Designing an antibody Fv against Arabidopsis VPS28-1

The surface this binder covers is a mostly helical patch on vacuolar protein sorting-associated protein 28 homolog 1 (VPS28-1) from Arabidopsis thaliana, where aromatic rings and methionines lie among charged and polar side chains. All structures and binding effects described here, however plausible, are computed rather than measured.

Target sequence: MEVKLWNDKREREMYENFAELYAIIKATEKLEKAYIRDLISPSEYETECQKLIVHFKTLSASLKDMVPNIERFAETYKMDCSAAVYRLVTSGVPATVEHRAAASASTSSSASVVAECVQNFITSMDSLKLNMVAVDQVYPLLSDLSASLNKLSILPPDFEGKIKMKEWLLRLSKMGASDELTEQQARQLHFDLESSYNSFMAALPNAGN

Starting Fv: VH: QVQLVQSGAEVKKPGASVKVSCKASGYKFTSYGINWVRQAPGQGLEWMGWISAYEGNTDYAQKVQGRVTMTADTSTSTAYMDLRSLRSDDTAVYYCARDRGWLPYYGMDVWGQGTTVTVSS VL: DIVMTQTPLSLSVTPGQPASISCKSSQSLLHSDGKTYLYWYLQKPGQPPQLLIYEVSNRFSGVPDRFSGSGSGTDFTLKISRVEAEDVGIYYCMQSIKLPLTFGQGTKVEIK

Co-folded model of the target and the binder:
């Protein structure tokens, strides 16, 4: 039964990551079912779902070469987790956020772009909470966020988030890839992300608070 | 240097069992799935099953379900296929083949040299 | 099980001339992830199969550019722009959209 599956740190991390992928998919399925059955409040659901989505995105990126398709992983292991696969792979945002984005886009085709923006905001803020402060970790996150904000036509060109993220990207471009943000810089970036997220959500039609 | 080396040819009687080994080298054994494919004389290729070298999860072709067991020994980087209750129509060359990924879907990029199994009375 | 049908089953080609092999599947090989799970292998005389083309049209490492794959859905084609003596063997298509993995019957390519 038990076989030594790894001989060094990198090999152990890979095995742990595969087991963790299975667990995230299962946990997400249970959370989705609990939400549909009214066993969890919308706000608690949204918070926990966001945590799972962020963790999933980081993990799936590190496993991309070996497990390029999460749907096929779930099929092969007979996980019966279609709600989780939809949430994690297809949607990328909690059901509550998806509903608000759809209501916002009832008069436009921008629902998927709104969902992308929300995902990028949350990923960036939670990554900082996890102390991911190296330039080569932060720059791609802010670049993705800035690009998604620029796609969304309902935001004015001078929207706070667009301006702030461009300023941060300029600052980071002057630093070395392995340089780290100072504690003061990380706190300021987190504040700027939260402020921009709040302004973004307030700018959405029918956000509902 | 990526290589799969299989055990030697076998001659068996009907009703016996055969266990074919497949030793991997030149790559991280646990990162890729192993498929088993057989080829009867003058015939095409027939997939028999797949094993995850990491956890031992398997999927077998229905034709051999119940008669085949695939295992992997990560300490020796060796996969095994044990086929029981042999019949004359099991006479074939048996190949192990590495999938390009963990799961059995991405193409078999490295093949063993093949193991001839002859089942005759 | 998905049935893979190759035509022709045998092909005799003058050196330097093109060759074309058809492979048809009983079901679409397009997955919801946007990929089409169709592969081509060559088995040279006395050798194990070797991967030529993955995911319809991508040449595997070391495969000459005279080999090309195309197709979509259920209809696929392997082309060899100029057949050489080293291309002799049996060509197989394979699907991996669903388990069990299934192969075509094979197409034997010979030199006239």
């Amino acid at each position: 039964m038990e076989v030594k599956l790894w001989n060094d740190k990198r090999e152990r991390e890979m095995y742990e990551n595969f087991a963790e992928l299975y667990a995230i998919i299962k946990a997400t399925e249970k959370l989705e079912k609990a939400y549909i059955r009214d066993l969890i409040s919308p706000s608690e659901y949204e918070t926990e779902c966001q945590k799972l989505i962020v963790h999933f995105k980081t993990l799936s990126a590190s496993l991309k070469d070996m497990v390029p398709n999460i749907e096929r992983f779930a099929e092969t292991y007979k996980m019966d987790c279609s709600a989780a696969v939809y949430r994690l792979v297809t949607s990328g945002v909690p059901a509550t956020v998806e509903h608000r984005a759809a209501a916002s886009a009832s008069t436009s085709s921008s629902a998927s772009v709104v969902a992308e923006c929300v995902q990028n905001f949350i990923t960036s803020m939670d990554s900082l909470k996890l102390n991911m402060v190296a330039v080569d970790q932060v720059y791609p996150l802010l670049s993705d966020l800035s690009a998604s904000l620029n796609k969304l036509s309902i935001l004015p060109p001078d929207f706070e988030g667009k301006i702030k993220m461009k300023e941060w990207l300029l600052r980071l471009s002057k630093m070395g890839a392995s340089d780290e943000l100072t504690e003061q810089q990380a706190r300021q970036l987190h504040f700027d992300l939260e402020s921009s997220y709040n302004s973004f959500m307030a700018a959405l039609p029918n956000a509902g608070n | 240097q990526v290589q799969l080396v299989q055990s030697g040819a076998e001659v068996k009687k009907p009703g016996a069992s055969v266990k074919v080994s497949c030793k991997a080298s030149g790559y991280k054994f646990t990162s890729y799935g192993i498929n088993w494919v057989r080829q009867a004389p003058g015939q095409g290729l027939e997939w028999m099953g797949w094993i995850s070298a990491y956890e031992g999860n398997t999927d077998y072709a229905q034709k051999v379900q119940g008669r085949v067991t695939m295992t992997a020994d990560t300490s020796t980087s060796t996969a095994y296929m044990d086929l029981r209750s042999l019949r004359s129509d099991d006479t074939a060359v048996y190949y192990c083949a590495r999938d390009r990924g963990w799961l059995p879907y991405y193409g078999m990029d490295v093949w063993g040299q093949g193991t001839t199994v002859t089942v005759s009375s | 099980d998905i049935v893979m049908t190759q035509t022709p089953l045998s092909l005799s080609v003058t050196p330097g001339q093109p060759a074309s092999i058809s492979c048809k599947s009983s079901q679409s090989l397009l997955h919801s992830d946007g990929k089409t799970y169709l592969y081509w292998y060559l088995q040279k005389p006395g050798q194990p199969p070797q991967l030529l083309i993955y995911e319809v049209s991508n040449r595997f490492s070391g495969v000459p550019d005279r080999f090309s794959g195309s197709g979509s859905g259920t209809d696929f084609t392997l082309k060899i722009s100029r057949v050489e003596a080293e291309d002799v063997g049996i060509y197989y298509c394979m699907q991996s959209i669903k388990l069990p993995l299934t192969f075509g019957q094979g197409t034997k390519v010979e030199i006239k």

Antibody residues are marked heavy or light and numbered sequentially along each chain; unmarked residues belong to the target. Each step edits the baseline, the best design so far. The first baseline is the starting Fv, which cannot be placed on the target with confidence.

1. Would the variant with heavy K28T/S31T/N57Y and light S32R be preferred over the baseline? Yes, it is predicted to bind better. Heavy CDR1 loses a positive charge and swaps serine for threonine, heavy CDR2 gains an aromatic ring, and light CDR1 gains a positive charge. The pose is uncertain both before and after, so contacts cannot explain the gain. All four edits carry forward.

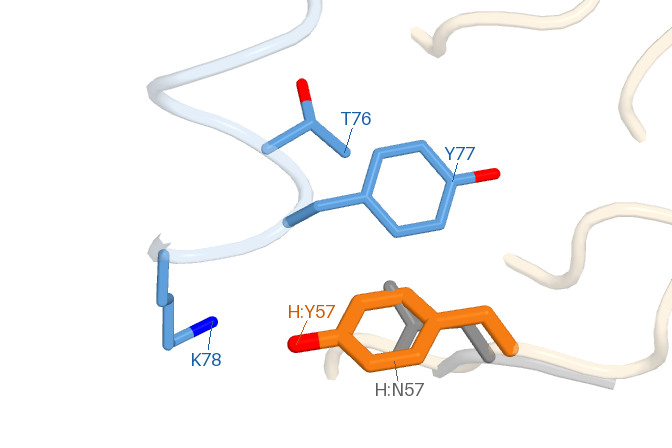
Heavy N57Y is shown with the old side chain in gray, the new one in orange, and target Thr76, Tyr77 and Lys78 in blue. These views use one predicted model apiece and draw its polar contacts as dashes; some don't hold up in repeat predictions, and the text doesn't count them.

2. Does heavy T31R/E55N/W102F with light R32S gain or lose affinity? It gains predicted affinity and becomes the baseline, now with a defined pose. Heavy Phe102 in CDR3 rests against Phe18 and Met66, a natural match between nonpolar groups, and heavy Arg31 also leans on Met66. Heavy Asn55 hydrogen-bonds to Tyr77, and the restored light Ser32 to Glu71. A hydrophobic contact flanked by hydrogen bonds plausibly settles the antibody in place, though no single edit can take the credit.

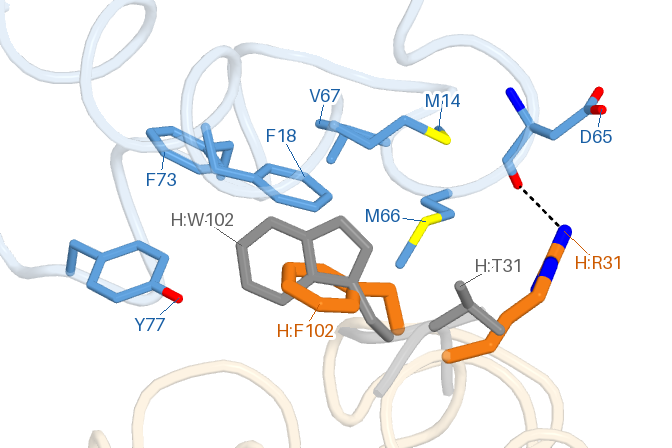
Heavy T31R/W102F is shown with target residues including Met14, Phe18, Met66 and Tyr77.

3. Is binding impaired by heavy Y54L/N55Y? Not at all; the prediction is that it is enhanced, and both CDR2 edits stay. Heavy Tyr54 in the outgoing baseline lies against Tyr15 and Phe18 and hydrogen-bonds to the Tyr15 backbone. Leucine keeps that packing and extends it to Met14. Next door, heavy Tyr55 gives up the asparagine's bond to Tyr77, but meets Tyr15 and Phe18 and bonds to the backbone of Tyr15 and Ala19. Heavy Pro104 also reaches Thr76. The tyrosine's role effectively shifts along by one position, and fuller coverage of this helix may explain the gain.

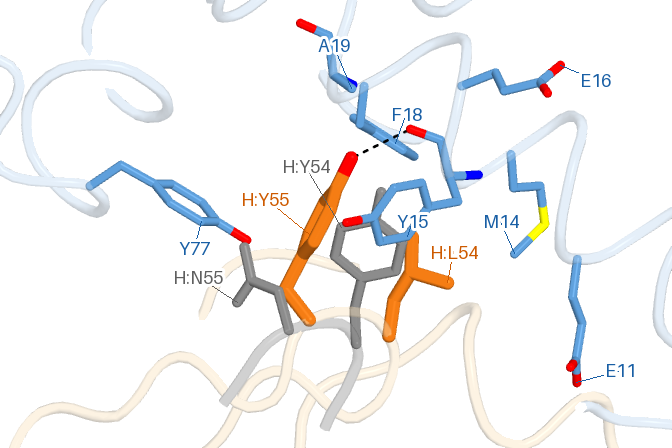
Heavy Y54L/N55Y is shown with target residues including Met14, Tyr15, Phe18, Ala19 and Tyr77.

4. If we introduce heavy Y106M, should we expect the binder to improve? No, expect a steep decline. Heavy Tyr106 in CDR3 only grazes Pro68, yet with methionine there the antibody has no reliable placement. So faint a contact does not explain the loss. The ring may support the shape of the loop in a way a flexible methionine cannot. The tyrosine stays.

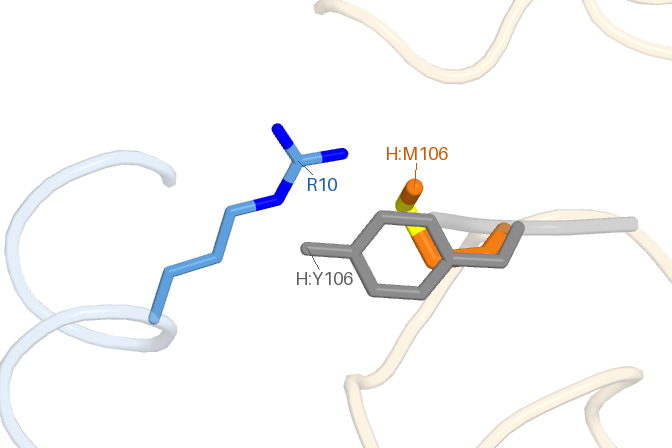
Heavy Y106M is shown with target Arg10, with the old binder laid onto the new pose.

5. Would the heavy L54W/F102V variant be preferred for engaging the target? No, the baseline is predicted to bind far better and is kept. Heavy Leu54 covers Met14, Tyr15 and Phe18, while heavy Phe102 touches Phe18, Met66 and Tyr77. After the edits, the pose becomes uncertain. Both replacements are hydrophobic, which suggests that shape matters around Phe18: tryptophan may crowd the site, valine may leave a gap, or both.

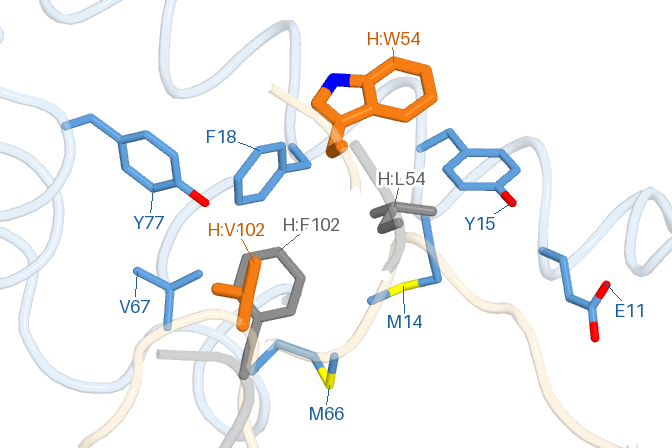
Heavy L54W/F102V is shown with target residues including Met14, Tyr15, Phe18, Met66 and Tyr77.

6. Does heavy Y55E/G56K gain or lose affinity against the baseline? It makes a large predicted gain, and both CDR2 edits carry forward. Heavy Glu55, a return to the starting residue, loses the tyrosine's backbone bonds but still lies against Tyr15 and Phe18, and it both touches and hydrogen-bonds to Tyr77. Glutamate may fit because its methylene groups can rest on rings while its carboxylate accepts a hydrogen bond. Heavy Lys56, like the glycine it replaces, makes no lasting contact. Elsewhere, heavy Leu54 reaches Glu11, heavy Leu103 meets Tyr77 and light His31 bonds to Glu75, while heavy Pro104 leaves Thr76.

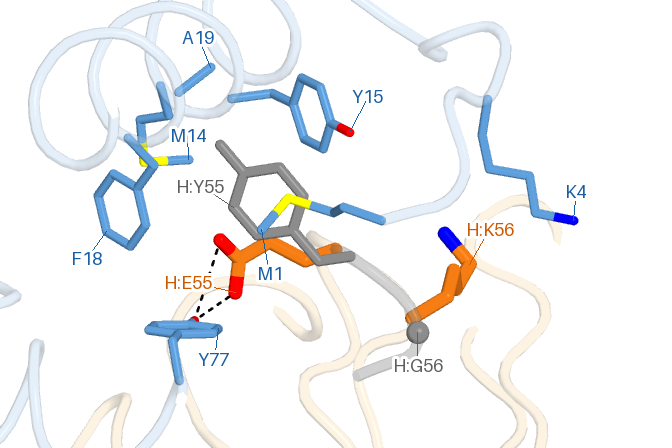
Heavy Y55E/G56K is shown with target residues including Tyr15, Phe18, Ala19 and Tyr77.

7. Is binding impaired by heavy T30K/K56G/G101K? Yes, predicted binding is severely impaired, and the edits are dropped. In the baseline, heavy Thr30 in CDR1 sits against Glu11 and hydrogen-bonds to it, while heavy Lys56 and heavy Gly101 have no consistent target partner. The variant has no trustworthy pose to inspect. One possibility is that a long, charged residue in place of glycine distorts CDR3 right beside heavy Phe102.

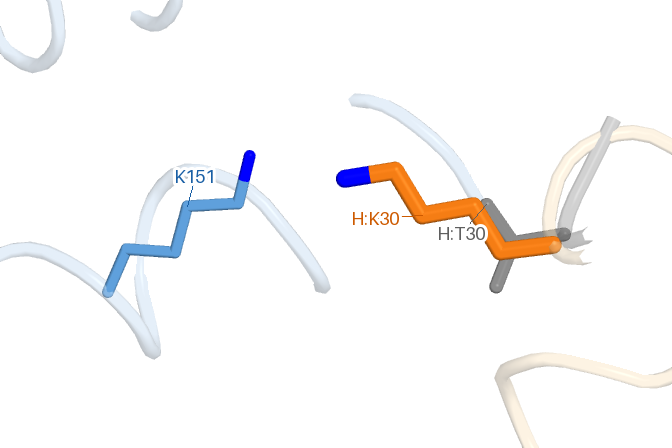
Heavy T30K is shown with target Lys151, with the old binder laid onto the new pose.

8. Should we expect an improvement from heavy T28P/T30K/K56G? No, a decline is expected, so the baseline stands. Heavy Lys30 replaces the threonine's hydrogen bond and packing with a salt bridge to Glu11. Heavy positions 28 and 56 form no stable contact before or after. Nearby, heavy Arg31 moves from Met66 to Met14, and heavy Leu54 loses Glu11 and Met14. The disturbed packing may outweigh the new charge pair, or proline may strain CDR1.

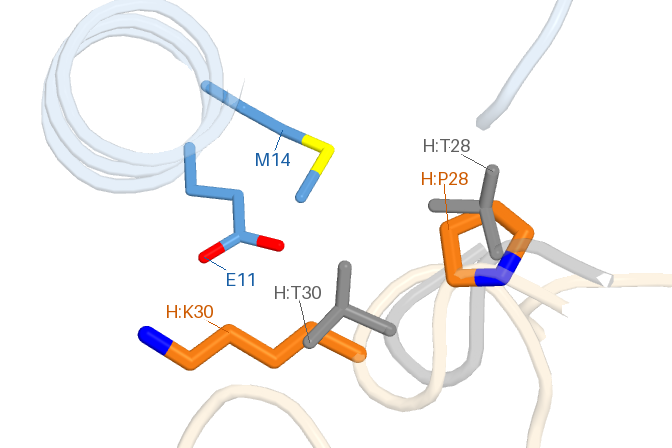
Heavy T28P/T30K is shown with target Glu11 and Met14.

9. Would heavy T30K/G101S/V110Y be preferred over the baseline? No, the baseline has the better computed binding and remains. Heavy Lys30 again pairs with Glu11. In CDR3, heavy Ser101 adds a hydrogen bond to the Met66 backbone, while heavy position 110 has no regular partner in either form. Heavy Tyr106 settles against Pro68, and light Tyr37 against Arg72. However, heavy Arg31 again trades Met66 for Met14, and heavy Leu54 again loses Glu11 and Met14. The repetition suggests that this rearrangement costs more than the added contacts repay.

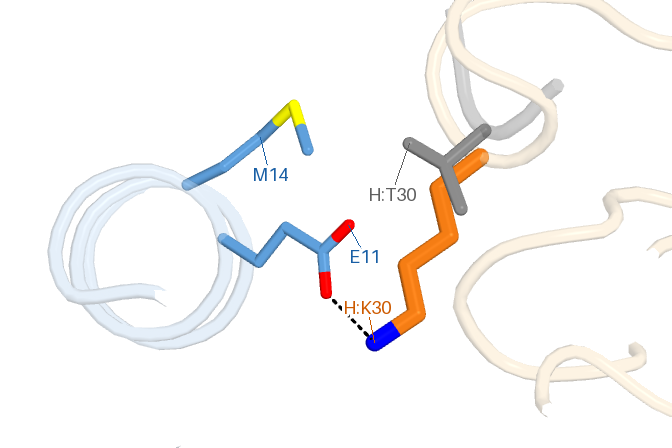
Heavy T30K is shown with target Glu11 and Met14.

10. Does heavy T30K/K56G/V110Y gain or lose affinity? Neither; predicted affinity is about the same, and the baseline is kept. Heavy Lys30 exchanges the hydrogen bond to Glu11 for a salt bridge, and the other edited positions still make no lasting contact. Heavy Leu54 loses Glu11, heavy Leu103 loses Tyr77 and light His31 loses Glu71, but the Met14 and Met66 contacts survive. Since heavy T30K/K56G is tolerated here, suspicion falls on heavy G101K in step 7 and heavy T28P in step 8, although neither is tested alone.

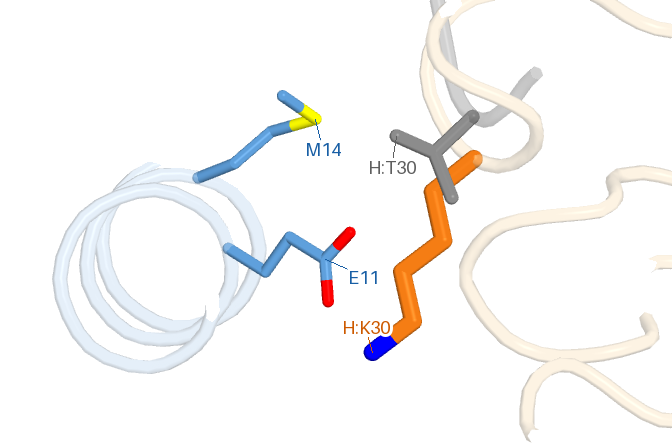
Target Glu11 and Met14 are drawn with the heavy T30K edit.

11. Is binding impaired by heavy T30K with light K35R/N58E? No, modelled binding is preserved, though without a gain the edits are not adopted. Heavy Lys30 forms its salt bridge to Glu11. Two previously unengaged positions reach another part of the target: light Arg35 in CDR1 touches Leu170 but sits near the like charge of Lys174, which light Glu58 in CDR2 just brushes. Light Glu55 pairs with Lys174, light Leu30 meets Ile163 and light Tyr37 meets Arg72. Meanwhile, heavy Arg31 loses Met66, heavy Leu54 loses Glu11 and light His31 loses Glu71. These losses and the repulsion may cancel the wider footprint.

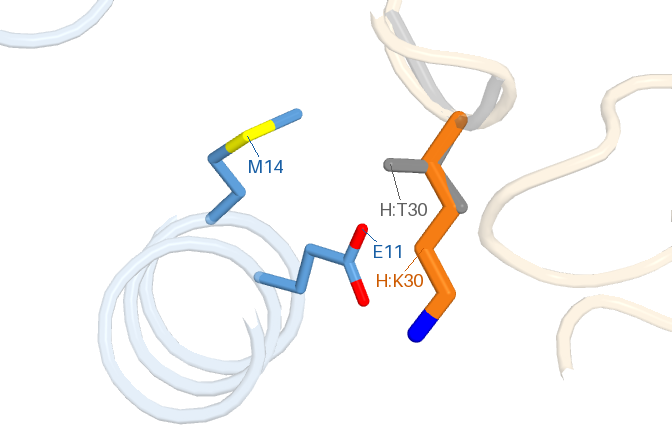
Heavy T30K is shown with target Glu11 and Met14, with the old binder laid onto the new pose.

12. If we introduce heavy D59F and light H31Y, should the binder improve? Yes, improvement is expected, and this becomes the baseline. Heavy Phe59 in CDR2 replaces a salt bridge to Lys78 with packing, which a lysine's long carbon chain permits. Light Tyr31 in CDR1 keeps the histidine's contacts with Glu71 and Arg72 and its hydrogen bond to Glu75, and now also lies against Glu75. Light Tyr37 gains Arg72, while heavy Leu103 leaves Tyr77 and light Asp33 loses its bond to Asn69. Aromatic rings may suit the stems of these charged residues, though the two edits' effects cannot be separated.

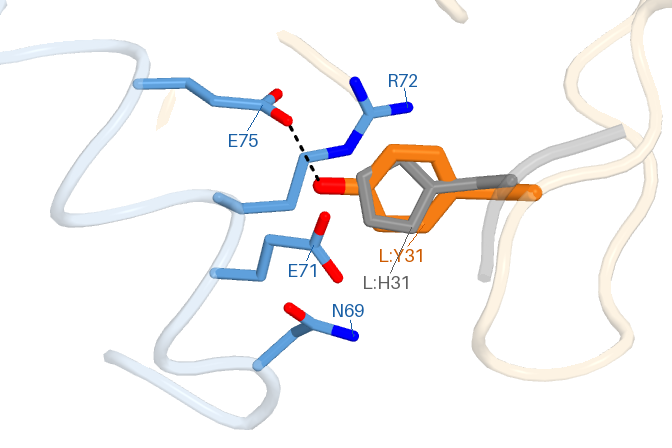
Light H31Y is shown with target Asn69, Glu71, Arg72 and Glu75.

13. Would the heavy R31F variant be the preferred binder? No, the baseline is predicted to bind better, so arginine stays. Heavy Arg31 in CDR1 rests on Met66. Phenylalanine keeps that contact and adds Arg10, Glu11 and Met14, while heavy Thr28 gains a hydrogen bond to Arg10. These contacts do not account for the decline. Perhaps a positive charge suits a surface bearing acidic residues such as Glu11 and Asp65.

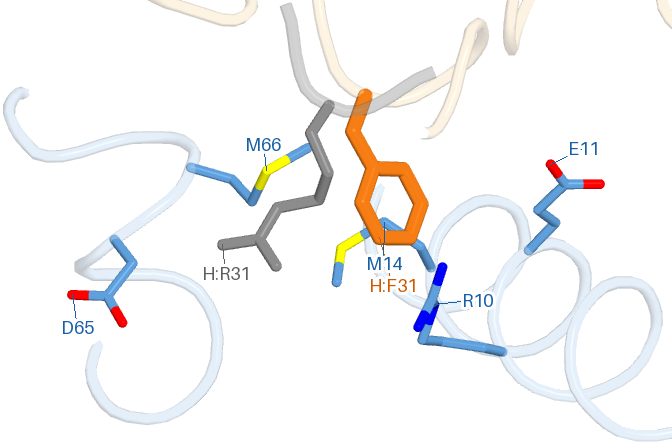
Heavy R31F is shown with target Arg10, Glu11, Met14, Asp65 and Met66.

14. Does heavy E55V gain or lose affinity? It loses predicted affinity and is set aside. Valine at this CDR2 position still touches Tyr15, Phe18 and Tyr77, but its side chain cannot hydrogen-bond to Tyr77. Heavy Leu54 also loses Phe18. Heavy Thr74 and heavy Ser75 reach Trp6, and heavy Leu103 regains Tyr77, apparently without compensating. This single edit shows that glutamate is favored over valine here, probably for its polar tip and longer reach.

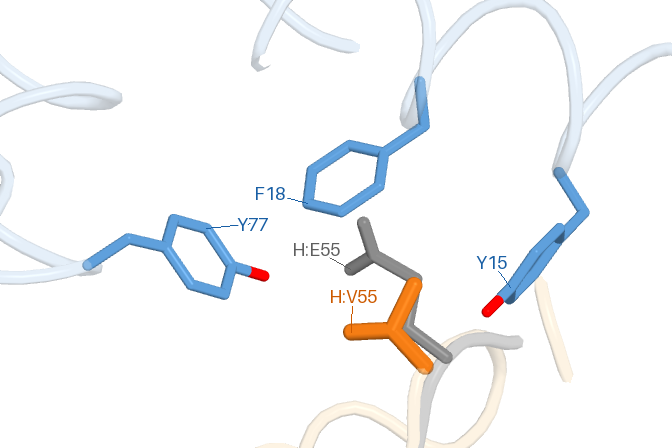
Heavy E55V is shown with target Tyr15, Phe18 and Tyr77.

The best design overall comes from step 12: VH: QVQLVQSGAEVKKPGASVKVSCKASGYTFTRYGINWVRQAPGQGLEWMGWISALEKYTFYAQKVQGRVTMTADTSTSTAYMDLRSLRSDDTAVYYCARDRGFLPYYGMDVWGQGTTVTVSS VL: DIVMTQTPLSLSVTPGQPASISCKSSQSLLYSDGKTYLYWYLQKPGQPPQLLIYEVSNRFSGVPDRFSGSGSGTDFTLKISRVEAEDVGIYYCMQSIKLPLTFGQGTKVEIK

It differs from the start by heavy K28T/S31R/Y54L/G56K/N57Y/D59F/W102F and light H31Y. It is predicted to bind far better than the starting Fv, with moderate confidence in the modelled interface.

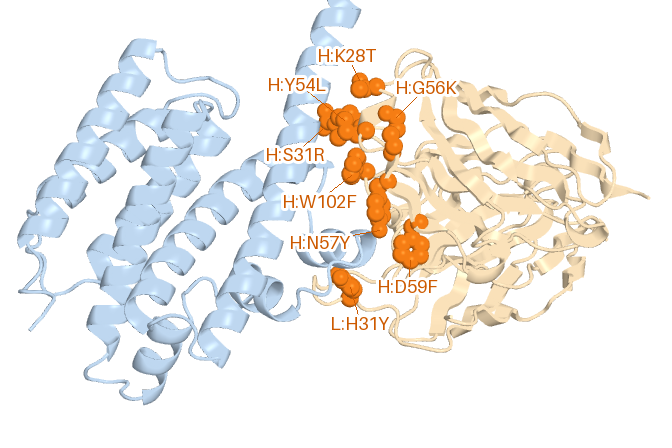
The whole final complex is shown with the target in pale blue, the binder in pale orange, and side chains that differ from the start as orange spheres.

What does this target want from a binder? The predictions favor well-fitted nonpolar side chains around Phe18: heavy Leu54 over Met14, Tyr15 and Phe18, and heavy Phe102 against Phe18 and Met66. Beside them, they favor residues that combine packing with a polar group: heavy Glu55 bonding to Tyr77, heavy Arg31 on Met66, and heavy Thr30 bonding to Glu11.

From Glu71 to Lys78, the favored cover is largely aromatic. Heavy Trp50, heavy Tyr57 and heavy Phe59 meet Thr76, Tyr77 and Lys78 respectively. Heavy Leu103, heavy Tyr105, light Tyr31 and light Tyr37 surround Arg72, which also bonds to the backbone of light Ser96 and light Ile97. Light Tyr31 and light Ser32 supply hydrogen bonds to Glu75 and Glu71.

The predictions argue against methionine at heavy 106, phenylalanine at heavy 31, valine at heavy 55, and the heavy L54W/F102V pair. Less directly, they discourage replacing heavy Gly101 or putting proline at heavy 28. No variant with lysine at heavy 30 comes out ahead, even with a salt bridge to Glu11, so the predictions favor preserving the fit around Met14, Phe18 and Met66 over adding contacts at its expense.